# Designing a nanobody against a DUF433 protein

The target was a bacterial protein containing DUF433, a domain of unknown function; the sequence used may be only part of the full protein.

Target sequence: MQSATLQLVREVFDDTVYEYFPIGQYIVAAPEICGGRPTFKYTRLEVATILDLIAAGWTVERLVQEYAQSHLTAESISEAVHLAKDALVTTTARTQRAT

Starting nanobody: QVQLVESGGGLVQAGGSLRLSCAASGYTSSIDVMGWFRQAPGKEREGVAAMFSESGFPLYADSVKGRFTISRDKGKNTVYLQMDSLKPEDTATYYCAATTKDGKPGEWDHWGQGTQVTVSS

Predicted starting complex, target first:
């Protein structure tokens, strides 16, 4: 899949502009939503919140059930975990001082 | 009205580092996102990195993840692009850009004049 290179995507819903940068298929960074912190698309649900609940012992099944109104799915949760893993790997590469 | 001025470009050997700066002036409270684009001769301009003014959250193109770092000066309207492990493929004119609350949706509505980065093999 060709990655969008920092493209600001604009969608209009009920005459309201929804502007965002895609981070993945389900996760976006939207300037007007949570200061641009990663959220699940079309929601104010931050990725950080879901990751915290996973760390607190919530199962994927419980998360999907409790956040059904936000259309949270096993697939979107998996994307959040993969993004967190990628961020960790990137940090490790930079700390090796590649000059 | 917002003005953006880049600096810090130059010539560097492969594997080396450069740090670009972009100073914003004018109505800077209207800025939502500041970022960096680059364009090599004969190629389309591409996004490199961006940072949200409110949160400081950074975004990177896949081609520069792990090598480039966007940052900002706290309390100032200056963003930086630290470019490490530079490759000849990074050779381009680098442009600072911004989106603003008053700008056209879906567009980067302010651009600097660019600074040249040349990476020799």
């Amino acid at each position: 899949m060709q990655s969008a290179t920092l493209q600001l995507v604009r969608e209009v819903f009920d005459d309201t502009v929804y502007e965002y940068f895609p981070i993945g298929q389900y996760i976006v960074a939207a300037p007007e939503i949570c200061g641009g912190r990663p959220t699940f698309k079309y929601t104010r649900l931050e990725v950080a919140t879901i990751l915290d609940l996973i760390a607190a012992g919530w199962t994927v099944e419980r998360l999907v059930q409790e956040y059904a109104q936000s259309h949270l799915t096993a697939e979107s949760i998996s994307e959040a975990v993969h993004l967190a893993k990628d961020a960790l790997v990137t940090t490790t590469a930079r700390t090796q001082r590649a000059t | 009205q917002v003005q953006l001025v880049e600096s810090g470009g130059g010539l560097v050997q492969a594997g080396g580092s450069l740090r670009l700066s972009c100073a914003a002036s004018g109505y800077t409270s209207s800025i939502d996102v500041m970022g960096w684009f680059r364009q090599a001769p004969g190629k389309e301009r591409e996004g490199v990195a961006a940072m949200f003014s409110e949160s400081g959250f950074p975004l990177y193109a896949d081609s520069v993840k792990g090598r480039f770092t966007i940052s900002r000066d706290k309390g100032k309207n200056t963003v930086y692009l630290q470019m490490d492990s530079l490759k000849p493929e990074d050779t381009a004119t680098y442009y600072c850009a911004a989106t603003t609350k008053d700008g056209k949706p879906g567009e980067w509505d302010h651009w600097g004049q660019g600074t040249q980065v040349t990476v020799s093999s």

The site centered on the target's F21 and nearby loop residues, including A29, P31, G35 and P38. The nanobody's CDR2 covered much of this surface, with CDR1 alongside, while CDR3 reached target R10 and E19 and the framework met target R94. Residues are numbered sequentially along each chain, without an antibody numbering scheme.

Every structure and binding effect described here came from computation, not measurement. Each candidate was made from, and compared with, the best design so far, called the template. All mutations were in the nanobody.

## The surface around target F21 and P38

The first candidate carried F57->I + P105->Q. F57 in CDR2 had rested on target P38, and P105 in CDR3 on target R10. The calculation disfavored the pair and found no reliable binding arrangement. Aromatic rings stack well on proline, so losing F57 may have mattered, but the two mutations could not be judged separately.

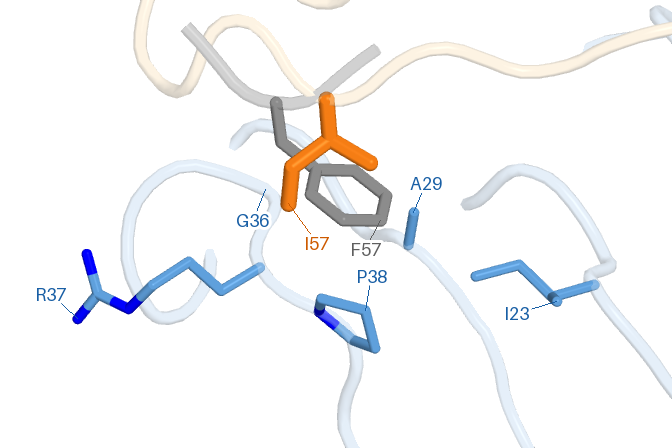
F57->I near target I23, A29 and P38, with the old side chain gray, the new one orange and target residues blue. Each close-up shows one of several predicted models, with close polar atoms joined by dashes; a bond that most other predictions lack is treated as absent in the text.

V33->M lengthened a CDR1 side chain that touched target F21. It was predicted to be harmless, though no improvement, and the template stayed. Methionine still reached F21, but the nanobody shifted, losing contacts from L59 to target I23, G106 to target E19 and W108 to target F21.

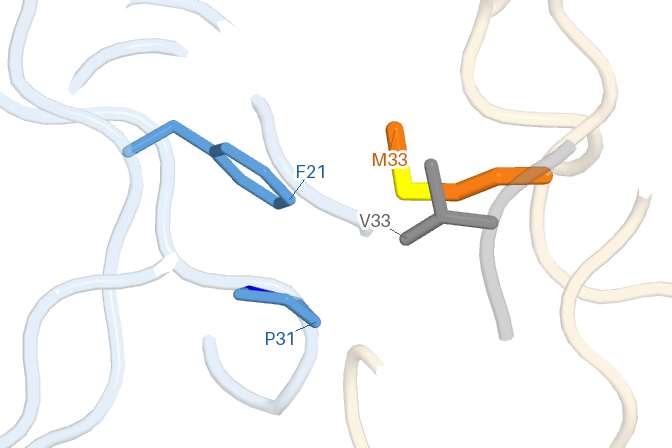
V33->M beside target F21 and P31.

V33->A shortened the same valine facing target F21. By the model, this candidate was less likely to bind. Its placement was uncertain, perhaps because a lone methyl group left too little hydrophobic surface against the ring.

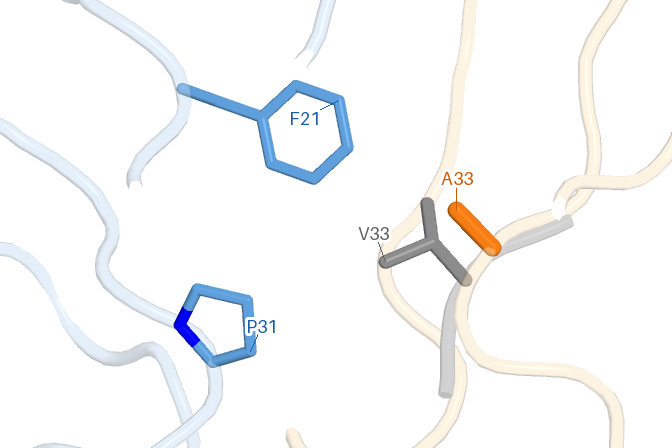
V33->A with target F21 and P31.

F52->W enlarged a CDR2 residue lying against target F21, A29, P31 and G36. The mutation was predicted to be harmful. No convincing complex emerged, suggesting that this enclosed position could not accommodate the larger indole.

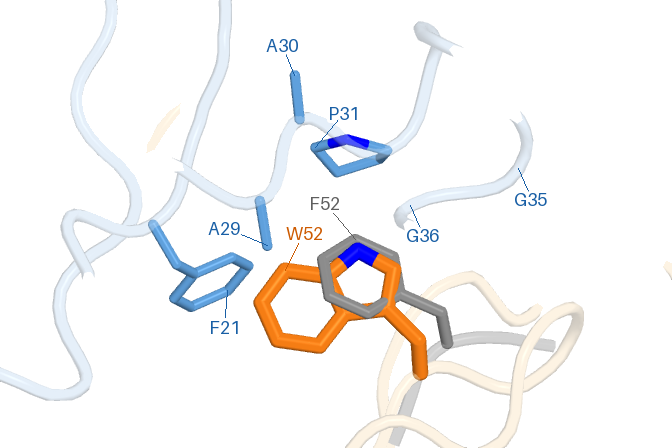
F52->W among target F21, A29, P31 and G36.

## CDR3 and the target's G35 loop

P105->R replaced the CDR3 proline that touched target R10. The calculation favored it, and it became the template. Arginine lay along target V17 and E19. Its reach and positive charge may have suited the area around the acidic E19, although no salt bridge was evident.

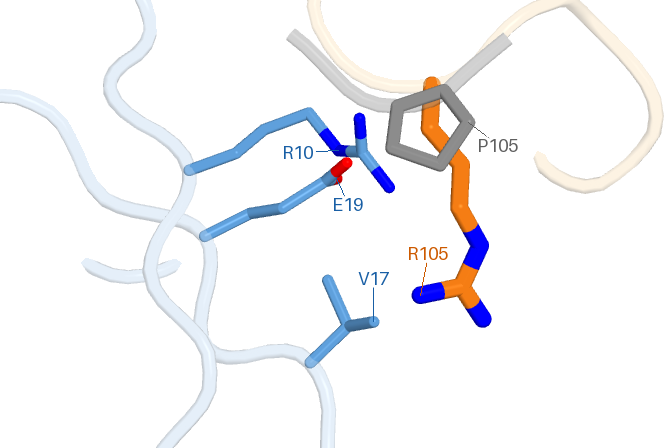
P105->R near target R10, V17 and E19.

S55->Y altered a CDR2 serine that hydrogen-bonded to the backbone of target G35 and touched target R37. This candidate was much less likely to bind, by the model, and could not be placed with confidence. Tyrosine carries its hydroxyl at the far end of a bulky ring, probably a poor fit so close to the target's backbone.

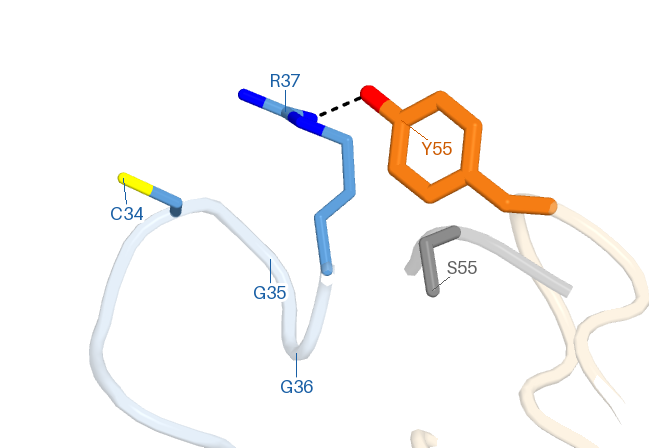
S55->Y beside target G35, G36 and R37.

V33->G + R105->S removed the valine side chain on target F21 and shortened the arginine along target V17 and E19. The combination was predicted to be very harmful. No dependable complex remained to inspect. Both mutations gave up contact surface, and either could have been responsible.

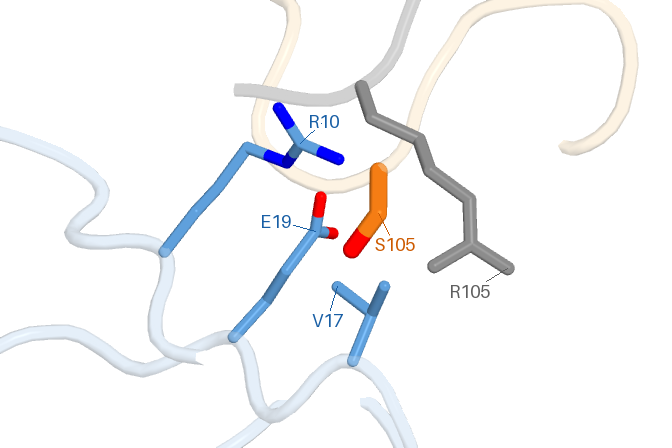
R105->S, laid onto the earlier design's pose, near target R10, V17 and E19.

S55->T added a methyl group to the serine bonded to target G35. The calculation was essentially indifferent, so serine stayed. Threonine kept the hydrogen bond and leaned on G35 instead of target R37, while F57 lost touch with target I23 and T69 with target R94. Taken with the tyrosine result, this suggested that position 55 needed a small side chain with its hydroxyl near the main chain.

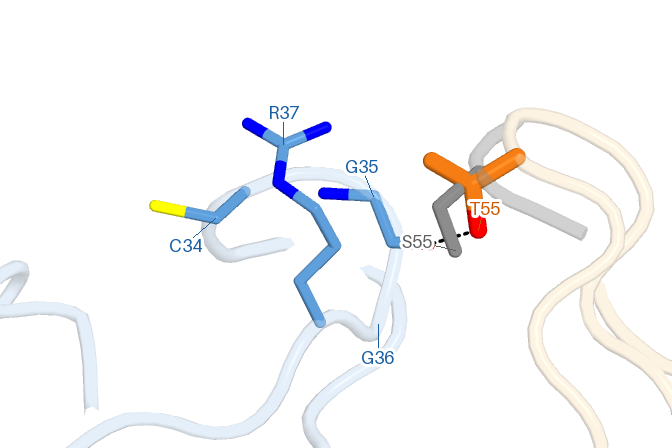
S55->T beside target G35, G36 and R37.

## The hydrophobic face of CDR2

F52->M exchanged the ring against target F21, A29, P31 and G36 for a flexible chain. It was predicted to be helpful and was carried forward. Methionine kept those contacts except A29, and may have fitted the space more easily than phenylalanine or tryptophan. The new arrangement also brought the nanobody's D32 close to the target's E32, pairing like charges.

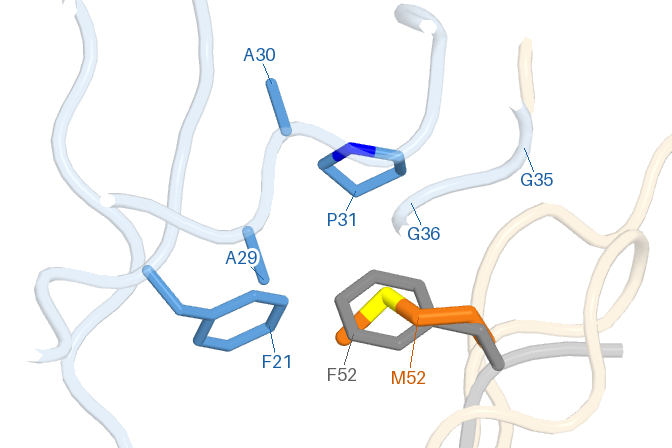
F52->M among target F21, A29, P31 and G36.

L59->F changed a CDR2 leucine nestled among target L6, F21, I23 and A29. The calculation strongly disfavored it and gave no trustworthy placement. Both residues are hydrophobic, so shape was the likelier problem: a broad, rigid ring may not fit where a branched chain does.

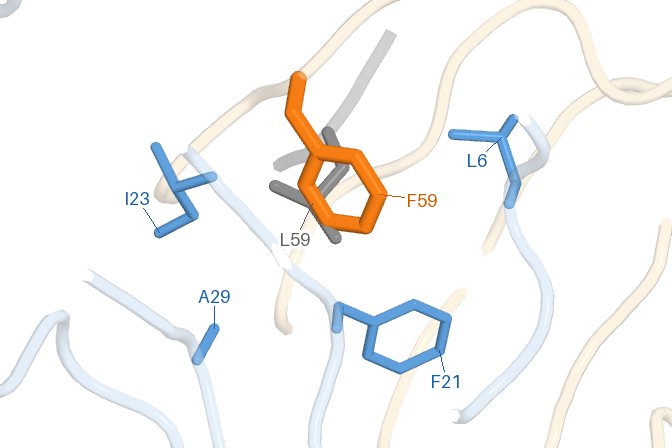
L59->F among target L6, F21, I23 and A29.

F57->L replaced the ring resting on target P38. By the model, binding became far less likely, and the nanobody's position was left unresolved. Unlike the earlier isoleucine, leucine was tested alone, which strengthened the inference that this contact needed a flat aromatic face.

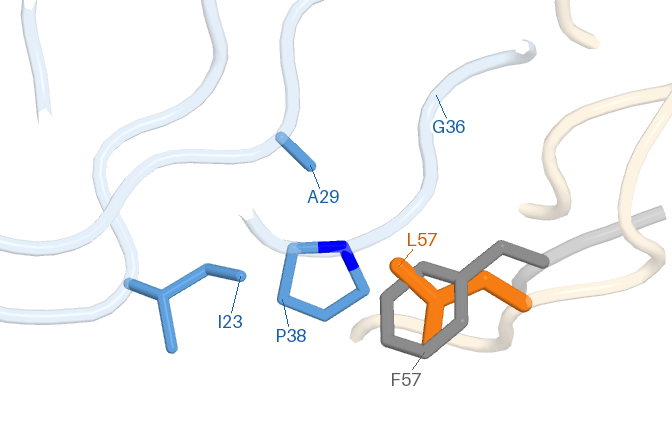
F57->L near target I23, A29, G36 and P38.

## The polar rim and the adjoining core

D32->N + G106->S changed the CDR1 aspartate near target E32 and the CDR3 glycine whose backbone hydrogen-bonded to target E19. The pair was favored by the calculation and became the template. N32 now hydrogen-bonded to E32, S106 touched target R10 in place of the E19 bond, and the backbone of framework F68 bonded to target R94. Relief of charge repulsion was a plausible benefit, but neither mutation was tested alone.

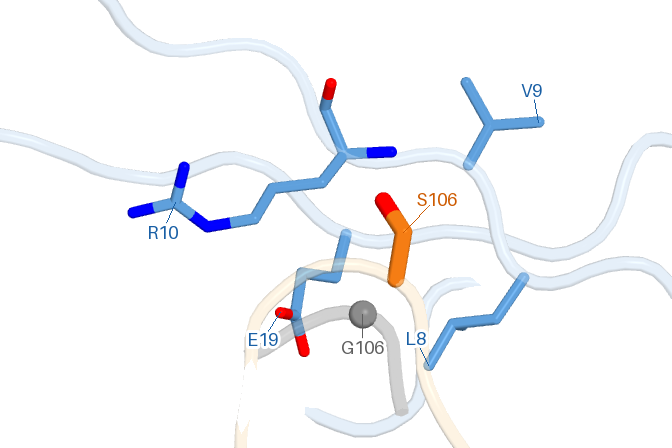
G106->S near target L8, R10 and E19.

V33->M + E107->Y altered the valine, now touching target F21 and P31, and a CDR3 glutamate with no lasting target contact. Together they were predicted to be very harmful. Y107 reached target L8 and R10, M52 gained target A29 and F57 gained target I23. However, M33 lost P31, and the bond between the backbones of S55 and target G35 disappeared. Methionine had been tolerated only in an earlier template, so tyrosine could not be singled out.

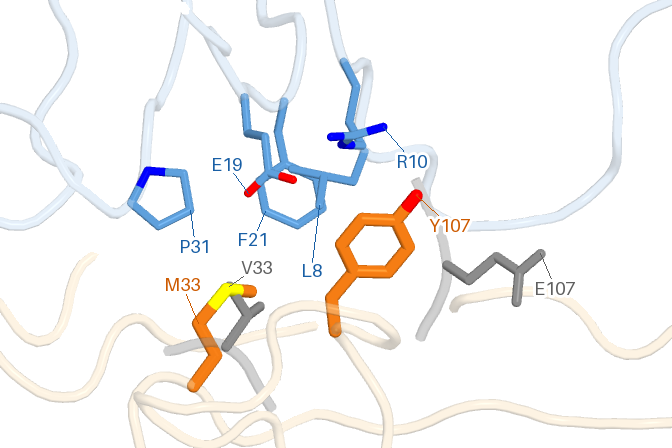
V33->M + E107->Y with target L8, R10, E19, F21 and P31.

M52->F restored the original ring where methionine touched target F21, P31 and G36. The calculation strongly disfavored the reversal. F52 and L59 both regained target A29, but the backbone bonds from S55 to target G35 and from F68 to target R94 were lost. The ring apparently bought extra packing at the cost of close backbone approach.

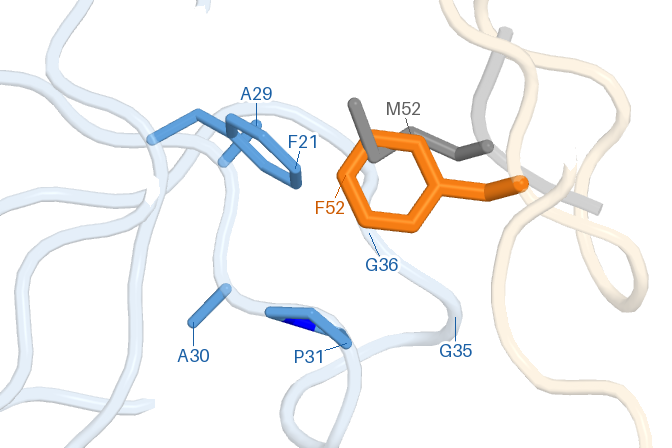
M52->F among target F21, A29, P31 and G36.

V33->L slightly enlarged the side chain on target F21 and P31. This candidate was far less likely to bind, by the model. Leucine kept both contacts, and M52, F57 and T69 gained packing. Yet N32 lost its bond to target E32, S55 its backbone bond to target G35, and L59 its contact with target I23. The extra bulk may have nudged neighboring residues out of register.

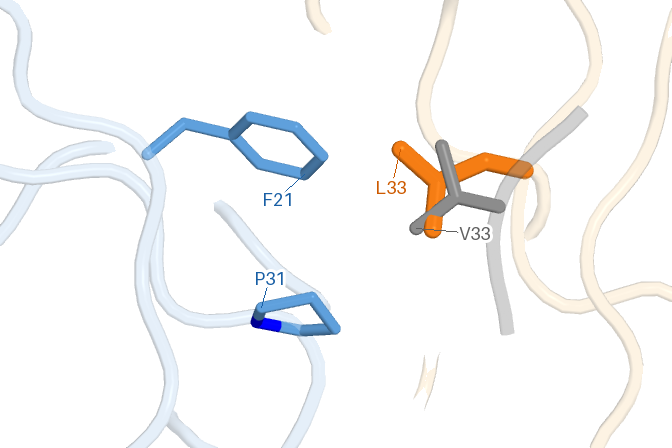
V33->L beside target F21 and P31.

D109->Y changed a CDR3 residue that had no persistent contact with the target. It was predicted to be harmless but offered no gain, and was not kept. Tyrosine also stayed clear of the target. The bond from N32 to target E32 vanished, suggesting that this bond was not essential in itself.

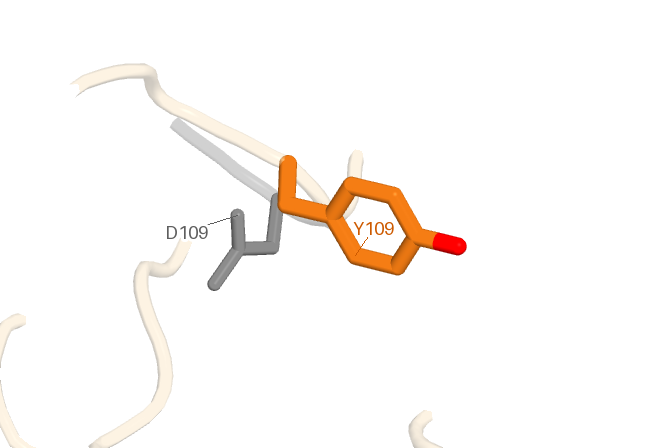
D109->Y, with no target residue close enough to be drawn.

M52->P + L59->F replaced the methionine on target F21, P31 and G36 and the leucine on target L6, F21 and I23. The calculation heavily disfavored this candidate and settled on no credible complex. Proline could have distorted CDR2, but L59->F had already been damaging alone, so proline's share was unknown.

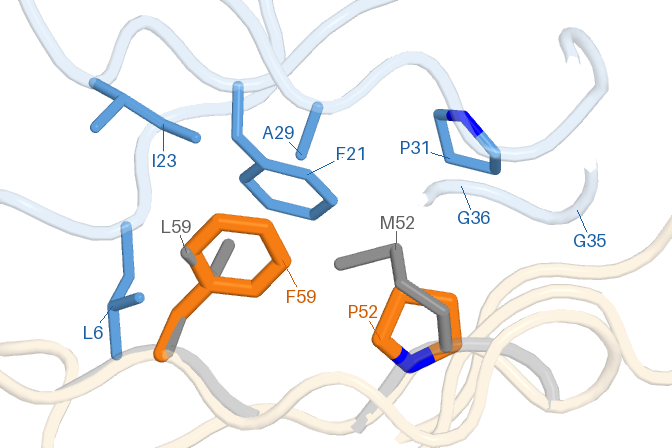
M52->P + L59->F, laid onto the earlier design's pose, near target L6, F21, I23, P31 and G36.

M52->F + S106->G reverted the methionine on target F21, P31 and G36 and the serine on target R10. Binding was much less likely, by the model. F52 regained target A29 and G106 its bond to target E19, while S55 lost both its backbone bond and its packing with target G35. This echoed M52->F alone, so it revealed little about position 106.

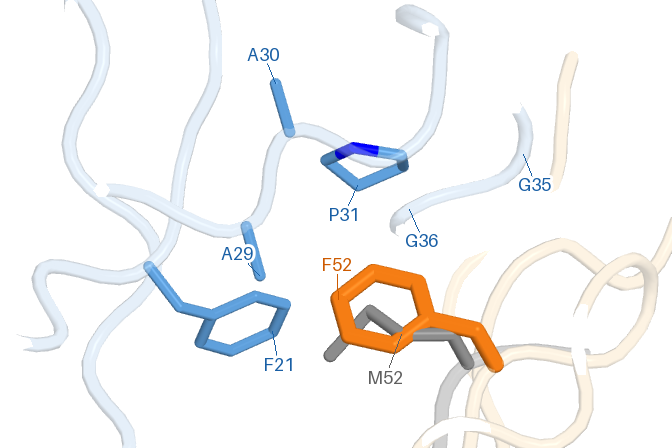
M52->F with target F21, A29, P31, G35 and G36.

## The whole interface

The best design carried D32->N + F52->M + P105->R + G106->S. The calculation favored it greatly over the starting nanobody, although its predicted interface was only moderately confident.

Final nanobody: QVQLVESGGGLVQAGGSLRLSCAASGYTSSINVMGWFRQAPGKEREGVAAMMSESGFPLYADSVKGRFTISRDKGKNTVYLQMDSLKPEDTATYYCAATTKDGKRSEWDHWGQGTQVTVSS

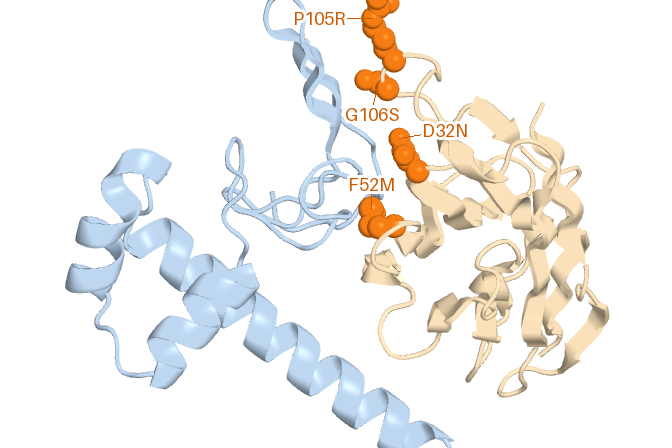
The final complex, with the target pale blue, the nanobody pale orange and side chains that differ from the start as orange spheres.

The predictions favored a closely fitted hydrophobic core around target F21, formed by the nanobody's V33, M52, L59 and W108. Valine suited position 33, flexible methionine 52 and leucine 59, while position 57 did best with its aromatic ring on target P38. Position 55 called for serine or threonine against the backbone of target G35.

At the rim, the predictions favored arginine at 105 and, as a pair, neutral N32 opposite target E32 with S106 beside target R10. R105 also ended up against R10, so its benefit could not be tied to one partner. Framework Y60, G66 and F68 met target R94 and R97, though these positions, like W108, were never varied.

The changes to avoid, by the model, were rings at 52, 55 or 59, loss of the ring at 57, and a smaller residue or leucine at 33. Extra packing was no reliable guide: in the later templates, every candidate seen to lose the backbone bond between S55 and target G35 was strongly disfavored, whatever contacts it gained.